# Editing a minibinder against a resolvase helix-turn-helix domain protein

The target is a resolvase helix-turn-helix domain protein from the Microgenomates group.

Target sequence: MAYSKSIRKMAVALRQKGYSLSEIAQKLNIAKSTSSSWMINVLLDVEAQQRLKDKKILGQNKAAKVRRNKSQIQNDQDNHDAIYFLSKIRFDSNINLLCCALLYWAEGSKTEARVGFTNSDPKMISSFLYLFRNSFDDIDEKKFRCLVHIHEYHNDEKIKRFWSDTTGIPLTQFLQSYLKPHTSKRKRDGYLGTISIRYYDCRIVRNLKAIYNTLNDHLGV

Starting binder: QYLTDKAKSEADEIYDYLYKNFGADAADEFWRRFMAEFAKSEMSEEEQLALLRRVAAEVEAENQ

Modelled complex:
Amino acid sequence: MAYSKSIRKMAVALRQKGYSLSEIAQKLNIAKSTSSSWMINVLLDVEAQQRLKDKKILGQNKAAKVRRNKSQIQNDQDNHDAIYFLSKIRFDSNINLLCCALLYWAEGSKTEARVGFTNSDPKMISSFLYLFRNSFDDIDEKKFRCLVHIHEYHNDEKIKRFWSDTTGIPLTQFLQSYLKPHTSKRKRDGYLGTISIRYYDCRIVRNLKAIYNTLNDHLGV
Amino acid sequence: QYLTDKAKSEADEIYDYLYKNFGADAADEFWRRFMAEFAKSEMSEEEQLALLRRVAAEVEAENQ
């Protein structure tokens, strides 16, 4: 598009006052690429440089807010999609056992002849225990033992009560906690330690192992 | 004071052994007794291991 020398002169004057290339393009109704090419050799004084700097900071703050809002909208949509997906899956005893075996393969103790499942995430612990309790119909709740690893700044009684409520395992089945060293560099507010769930049944460990050890062949990989 | 990684590993092995061979009450008593003695004084790793083995032997003998 061909523009008059008068428009170019006005663009240069605006640039010398610290207007951005986008502002100039909009104000004079010219293409941004044209505004950019005309401004290559325009010198800016301290006041013009300061105006551009302030405009840039404002735009950066605005863009950050837009990104946070878009992220929240996407997260809400993903959660809706997941709820719908899960509503179509019937969690029967076969699915419970498969999920239990997969979680145990990822997070369970592989070297002991008893169930050992260790994690710091309450959602992971409660999910594993649900799947475990619904995978085997001969679970004896009195056979669970819990061991918590805490830092010296933790309140042991409060931490054990949280995990007892999370797991449904009575405090009388909690062993005295291990104390973990804490480095002076950080203290994680809200960290509730790590819990190890123990259940003494070698048959269950063998069953879980058999499922995940043969899954590879079943999938044909 | 803290248990070393080696002492933790051995304590877990002893607990599992006592539970398997003598039941939950024996294993729980081992754990309670060991942790009570460990809390009384600072111990080297060698002393921690020695305490573990002594308490294990005591609990095992009581359950024969």

Every structure and every change in binding described here is a computed prediction, not a measurement.

## Aromatic and acidic side chains on the binder's helices

The first design puts glutamate in place of Tyr19, with the starting binder as the reference. The predicted outcome is a large loss of affinity. Tyr19, on binder helix 1, rests against the target's Tyr200, whereas the glutamate variant cannot be placed reliably on the target. A short, charged side chain is probably a poor substitute for a ring in this contact.

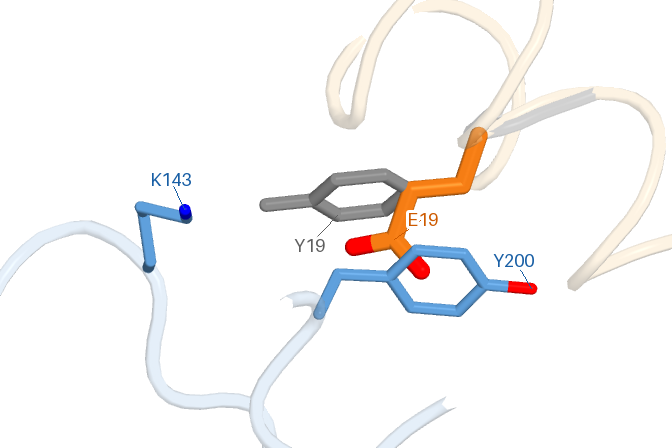
Glutamate in place of Tyr19, laid onto the earlier design's pose near target Lys143 and Tyr200, with the old side chain gray, the new one orange and target residues blue. Here and below, any dashes link polar atoms that lie close in one sampled model; some don't hold up in repeat predictions, and the text doesn't count them.

With tryptophan in place of Tyr15, also on helix 1, predicted binding is worse than the reference's. Tyr15 lies against target Leu175, and the tryptophan leaves the binder's position uncertain. The larger ring system may not fit the space that tyrosine occupies.

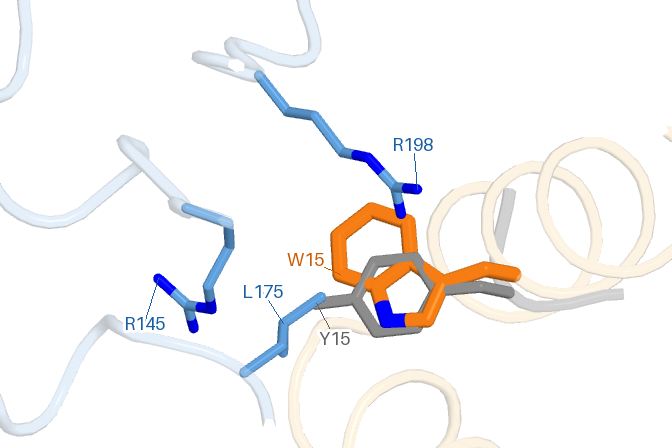
Tryptophan in place of Tyr15, with target Arg145, Leu175 and Arg198.

A design with glutamate in place of Asp28 is modelled to bind far worse than the reference. Asp28, on binder helix 2, forms a salt bridge with target Arg145, but no dependable complex emerges with glutamate. Since the charge is the same, the extra methylene group is the likely problem: it may carry the carboxylate out of position.

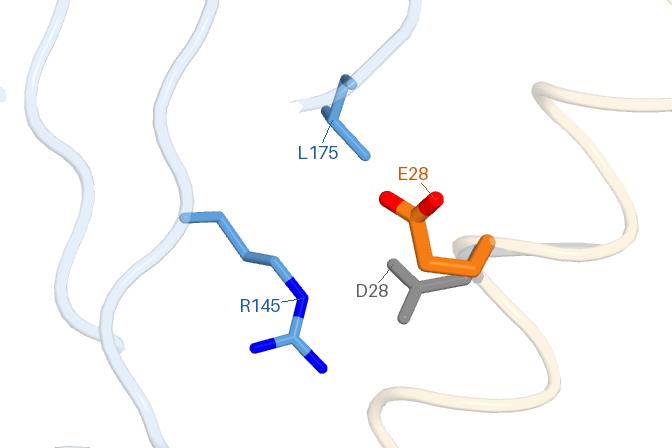
Glutamate in place of Asp28, laid onto the earlier design's pose, with target Arg145 and Leu175.

The predicted interaction suffers heavily with serine in place of Asp12. This helix 1 aspartate pairs with target Arg198, and the serine variant has no well-defined placement. Serine can hydrogen-bond but is neutral and shorter, which suggests that the arginine needs an acidic partner within reach. The starting binder remains the reference.

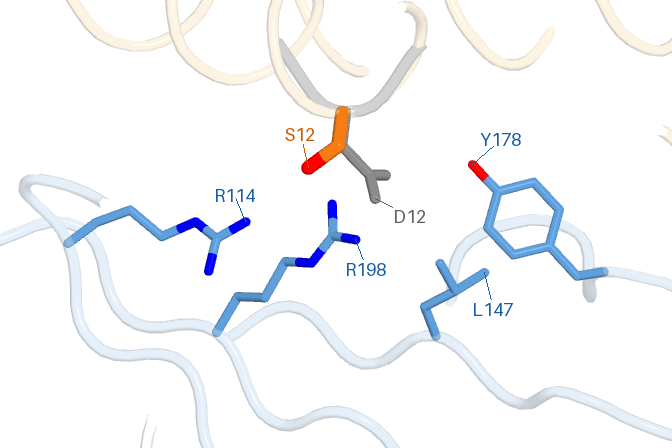
Serine in place of Asp12, laid onto the earlier design's pose, with target Arg114, Leu147, Tyr178 and Arg198.

## The surfaces around target Gln176 and Tyr200

With asparagine in place of Trp31, the expected strength of binding grows greatly. On helix 2, Trp31 covers target Leu147, Leu175, Gln176 and Tyr178 and hydrogen-bonds to the backbone of Gln176. Asparagine keeps that bond and the Leu175 contact but gives up the other packing, while binder Tyr15 gains a hydrogen bond to target Arg145. One reading is that the bulky indole crowds this spot, and a small amide lets the helices settle more closely. This design becomes the reference.

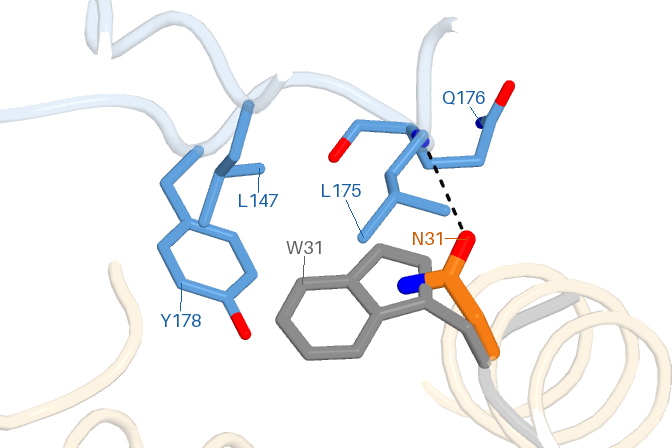
Asparagine in place of Trp31, with target Leu147, Leu175, Gln176 and Tyr178.

Next comes tryptophan in place of Tyr19, and the predicted outcome is a gain of affinity. Where tyrosine meets only target Tyr200, tryptophan also reaches Lys143 and Arg145. A broad aromatic face suits the long side chains of lysine and arginine, and this wider contact plausibly outweighs the loss, in this model, of the hydrogen bond from binder Asn31 to target Gln176. The reference now carries both Asn31 and Trp19.

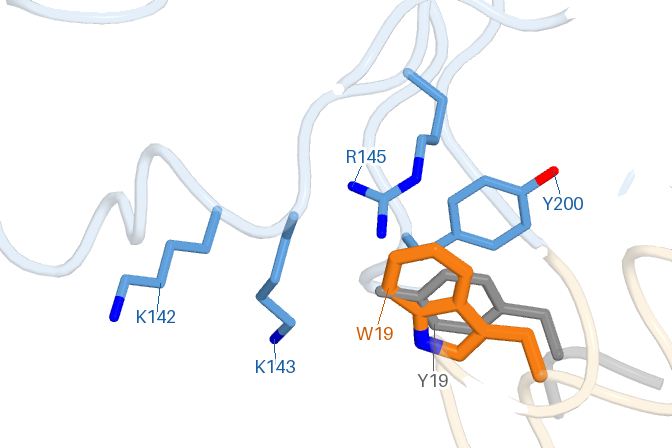
Tryptophan in place of Tyr19, with target Lys142, Lys143, Arg145 and Tyr200.

## The binder's N-terminal end and target Tyr178

Set against the reference, glycine in place of Lys8 gives equivalent predicted binding. Lys8, on helix 1, leans on target Tyr178, which glycine only grazes. Other binder residues engage that tyrosine: Leu3 forms a backbone-to-backbone hydrogen bond with it, Ala11 packs against it and Asp12 hydrogen-bonds to it. Binder Tyr2, meanwhile, loses its hydrogen bond to target Glu152. These shifts appear to cancel, and the edit is not kept.

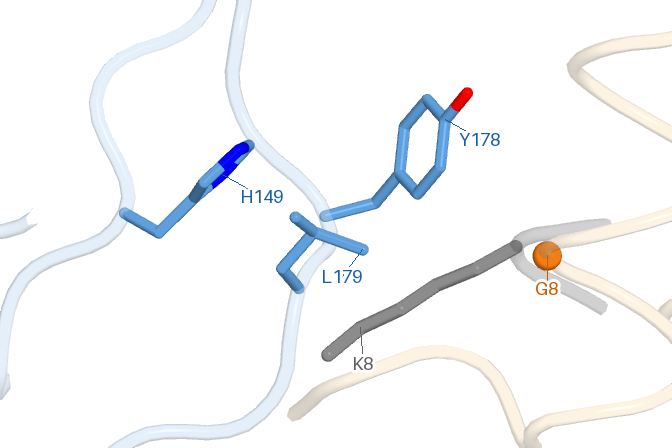
Glycine in place of Lys8, with target His149, Tyr178 and Leu179.

The design with valine in place of Lys8 is computed to bind about as well as the reference. Valine touches target Tyr178 just as lysine does. Taken with the glycine result, this suggests that neither the charge nor the length of this side chain matters much. Lys8 stays.

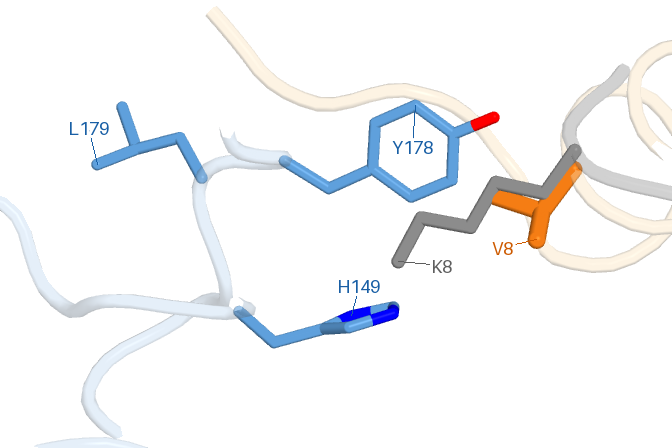
Valine in place of Lys8, with target His149, Tyr178 and Leu179.

The modelled interaction is essentially unaffected by valine in place of Leu3. Both residues, in the binder's N-terminal loop, sit against target Tyr178, and the variant adds a contact between binder Lys8 and target His149. A smaller hydrophobic side chain seems sufficient here, but it offers no advantage, so the reference is unchanged.

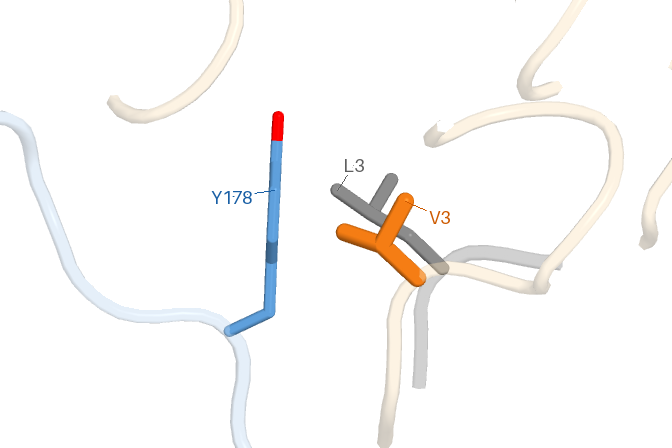
Valine in place of Leu3, with target Tyr178.

## Side chains facing target Leu175 and Arg145

With isoleucine in place of Asn31, the predicted strength of binding shrinks sharply. Asn31 touches target Leu175, which might seem to invite a hydrophobic neighbor, yet the isoleucine variant finds no convincing position on the target. Isoleucine branches close to the backbone and lacks the side-chain hydrogen-bond donor that asparagine and tryptophan share. Either could matter, although the reference itself shows no bond from position 31 to target Gln176.

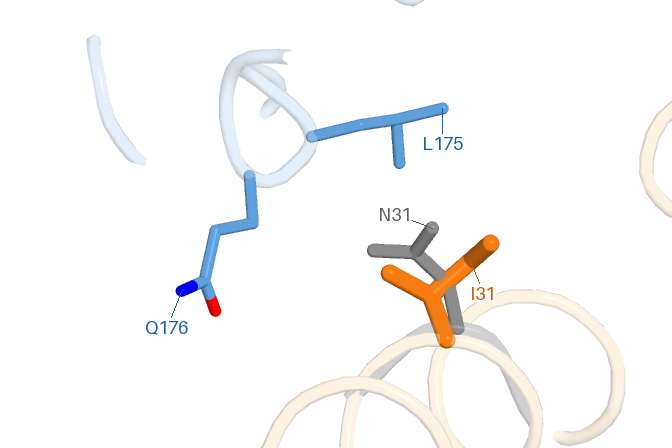
Isoleucine in place of Asn31, laid onto the earlier design's pose, with target Leu175 and Gln176.

Glutamate in place of Asp28 is tried again, now alongside Asn31 and Trp19. The predicted outcome is a large loss of affinity. The reference still has the salt bridge from Asp28 to target Arg145, and the variant again lacks a trustworthy bound arrangement. The same result in both backgrounds strengthens the inference that this pairing depends on side-chain length as well as charge.

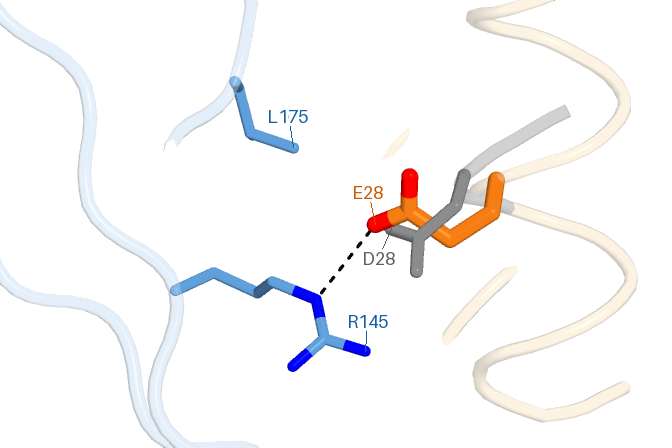
Glutamate in place of Asp28, with target Arg145 and Leu175.

With lysine in place of Trp19, predicted binding is far worse than the reference's. Tryptophan spans target Lys143, Arg145 and Tyr200, while the lysine variant cannot be positioned with any certainty. Repulsion from the two basic target residues may contribute. However, glutamate also fares badly here, so the missing aromatic ring is the simpler explanation for both.

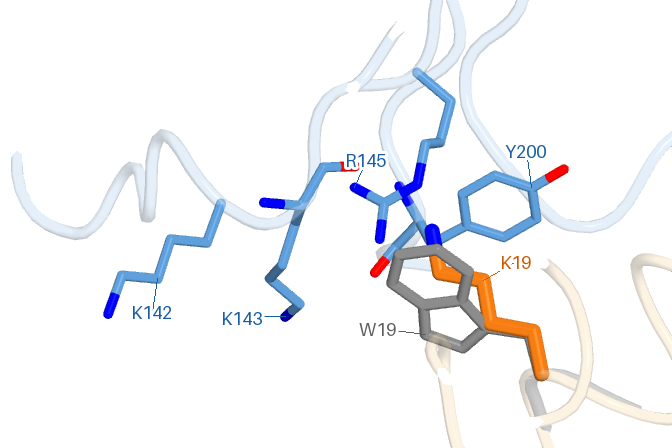
Lysine in place of Trp19, laid onto the earlier design's pose, with target Lys142, Lys143, Arg145 and Tyr200.

A design with valine in place of Asn31 is modelled to bind far worse than the reference. The binder adopts a different pose, in which position 31 leaves target Leu175 and meets target Lys9 and Met10. Valine is close to asparagine in size, so smallness alone does not seem to be enough. As with isoleucine, a branched, nonpolar side chain appears ill-suited to the original site. The reference keeps Asn31, Asp28 and Trp19.

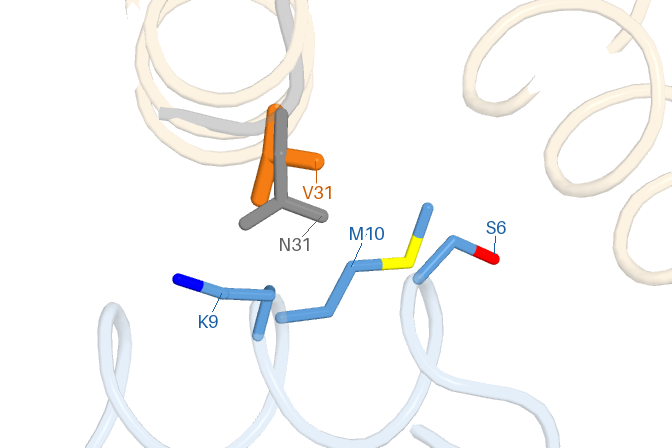
Valine in place of Asn31, with the old binder laid onto the new pose near target Ser6, Lys9 and Met10.

## The target loop from Gln176 to Pro181

The predicted interaction benefits from phenylalanine in place of Met35. On helix 2, both side chains lie against target Gln176 and Tyr178. Elsewhere, binder Asp12 gains a hydrogen bond to Tyr178, and binder Asn31 recovers its bond to the Gln176 backbone. The flat, rigid ring may seat this loop better than flexible methionine does, bringing those polar groups into line. This design becomes the reference.

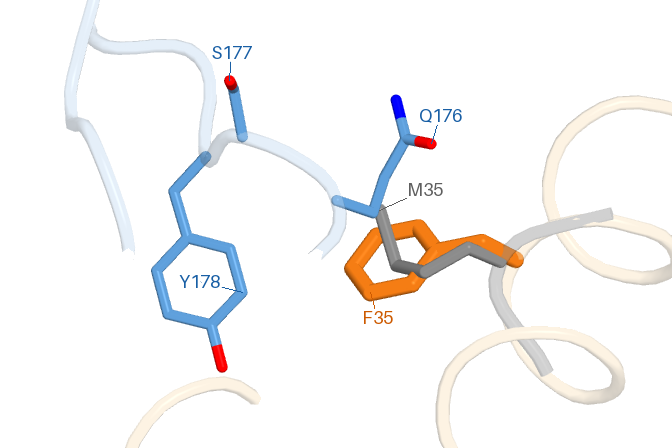
Phenylalanine in place of Met35, with target Gln176, Ser177 and Tyr178.

With histidine in place of Tyr2, the expected strength of binding stays about the same. In the binder's N-terminal loop, Tyr2 hydrogen-bonds to target Glu152 and rests on Leu179, Lys180 and Pro181. Histidine keeps the bond and the Leu179 and Pro181 contacts, trading Lys180 for packing against Glu152. Either polar ring appears able to fill this role, and Tyr2 is retained.

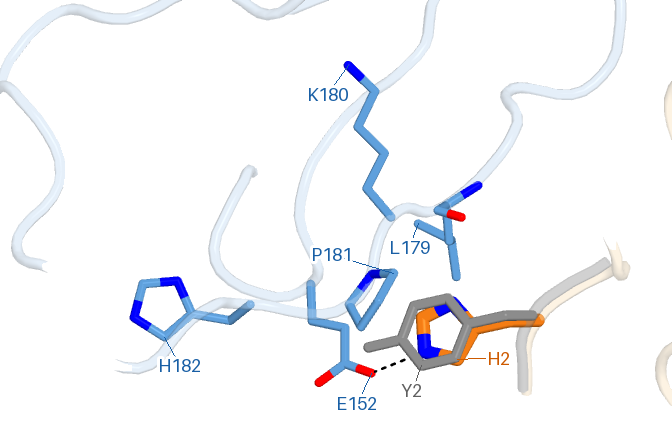
Histidine in place of Tyr2, with target Glu152, Leu179, Lys180, Pro181 and His182.

## The resulting binder and what the target favors

The best design overall carries asparagine in place of Trp31, tryptophan in place of Tyr19 and phenylalanine in place of Met35. It is predicted to bind far better than the starting binder, and its interface is modelled with confidence.

Final binder: QYLTDKAKSEADEIYDYLWKNFGADAADEFNRRFFAEFAKSEMSEEEQLALLRRVAAEVEAENQ

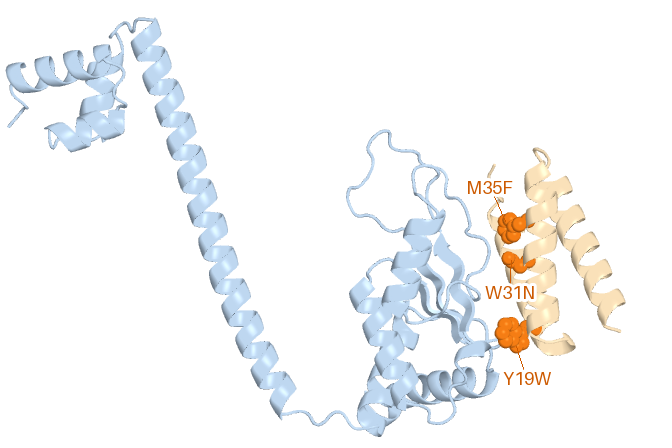
The whole final complex, with the target pale blue, the binder pale orange and the side chains that differ from the start as orange spheres.

The predictions favor a binder that meets the target's arginines with aspartates: Asp12 facing Arg198, and Asp28 facing Arg145. Binder Asp16 makes a similar pair with target Arg114 and hydrogen-bonds to Tyr200, though it is never varied.

They also favor aromatic rings matched to their sites. Binder position 19 does best with tryptophan across target Lys143, Arg145 and Tyr200, and position 35 with phenylalanine against Gln176 and Tyr178. Position 15 prefers tyrosine, which touches target Leu175 and Tyr200 and hydrogen-bonds to Arg145. At position 31, the favored residue is small, polar asparagine, able to bond to the target's Gln176 backbone. The binder's N-terminal end is more forgiving, accepting histidine at 2, valine at 3, and glycine or valine at 8.

The choices to avoid, by these predictions, are serine at 12, glutamate at 28, glutamate or lysine at 19, tryptophan at 15, and bulky tryptophan or branched, nonpolar isoleucine and valine at 31.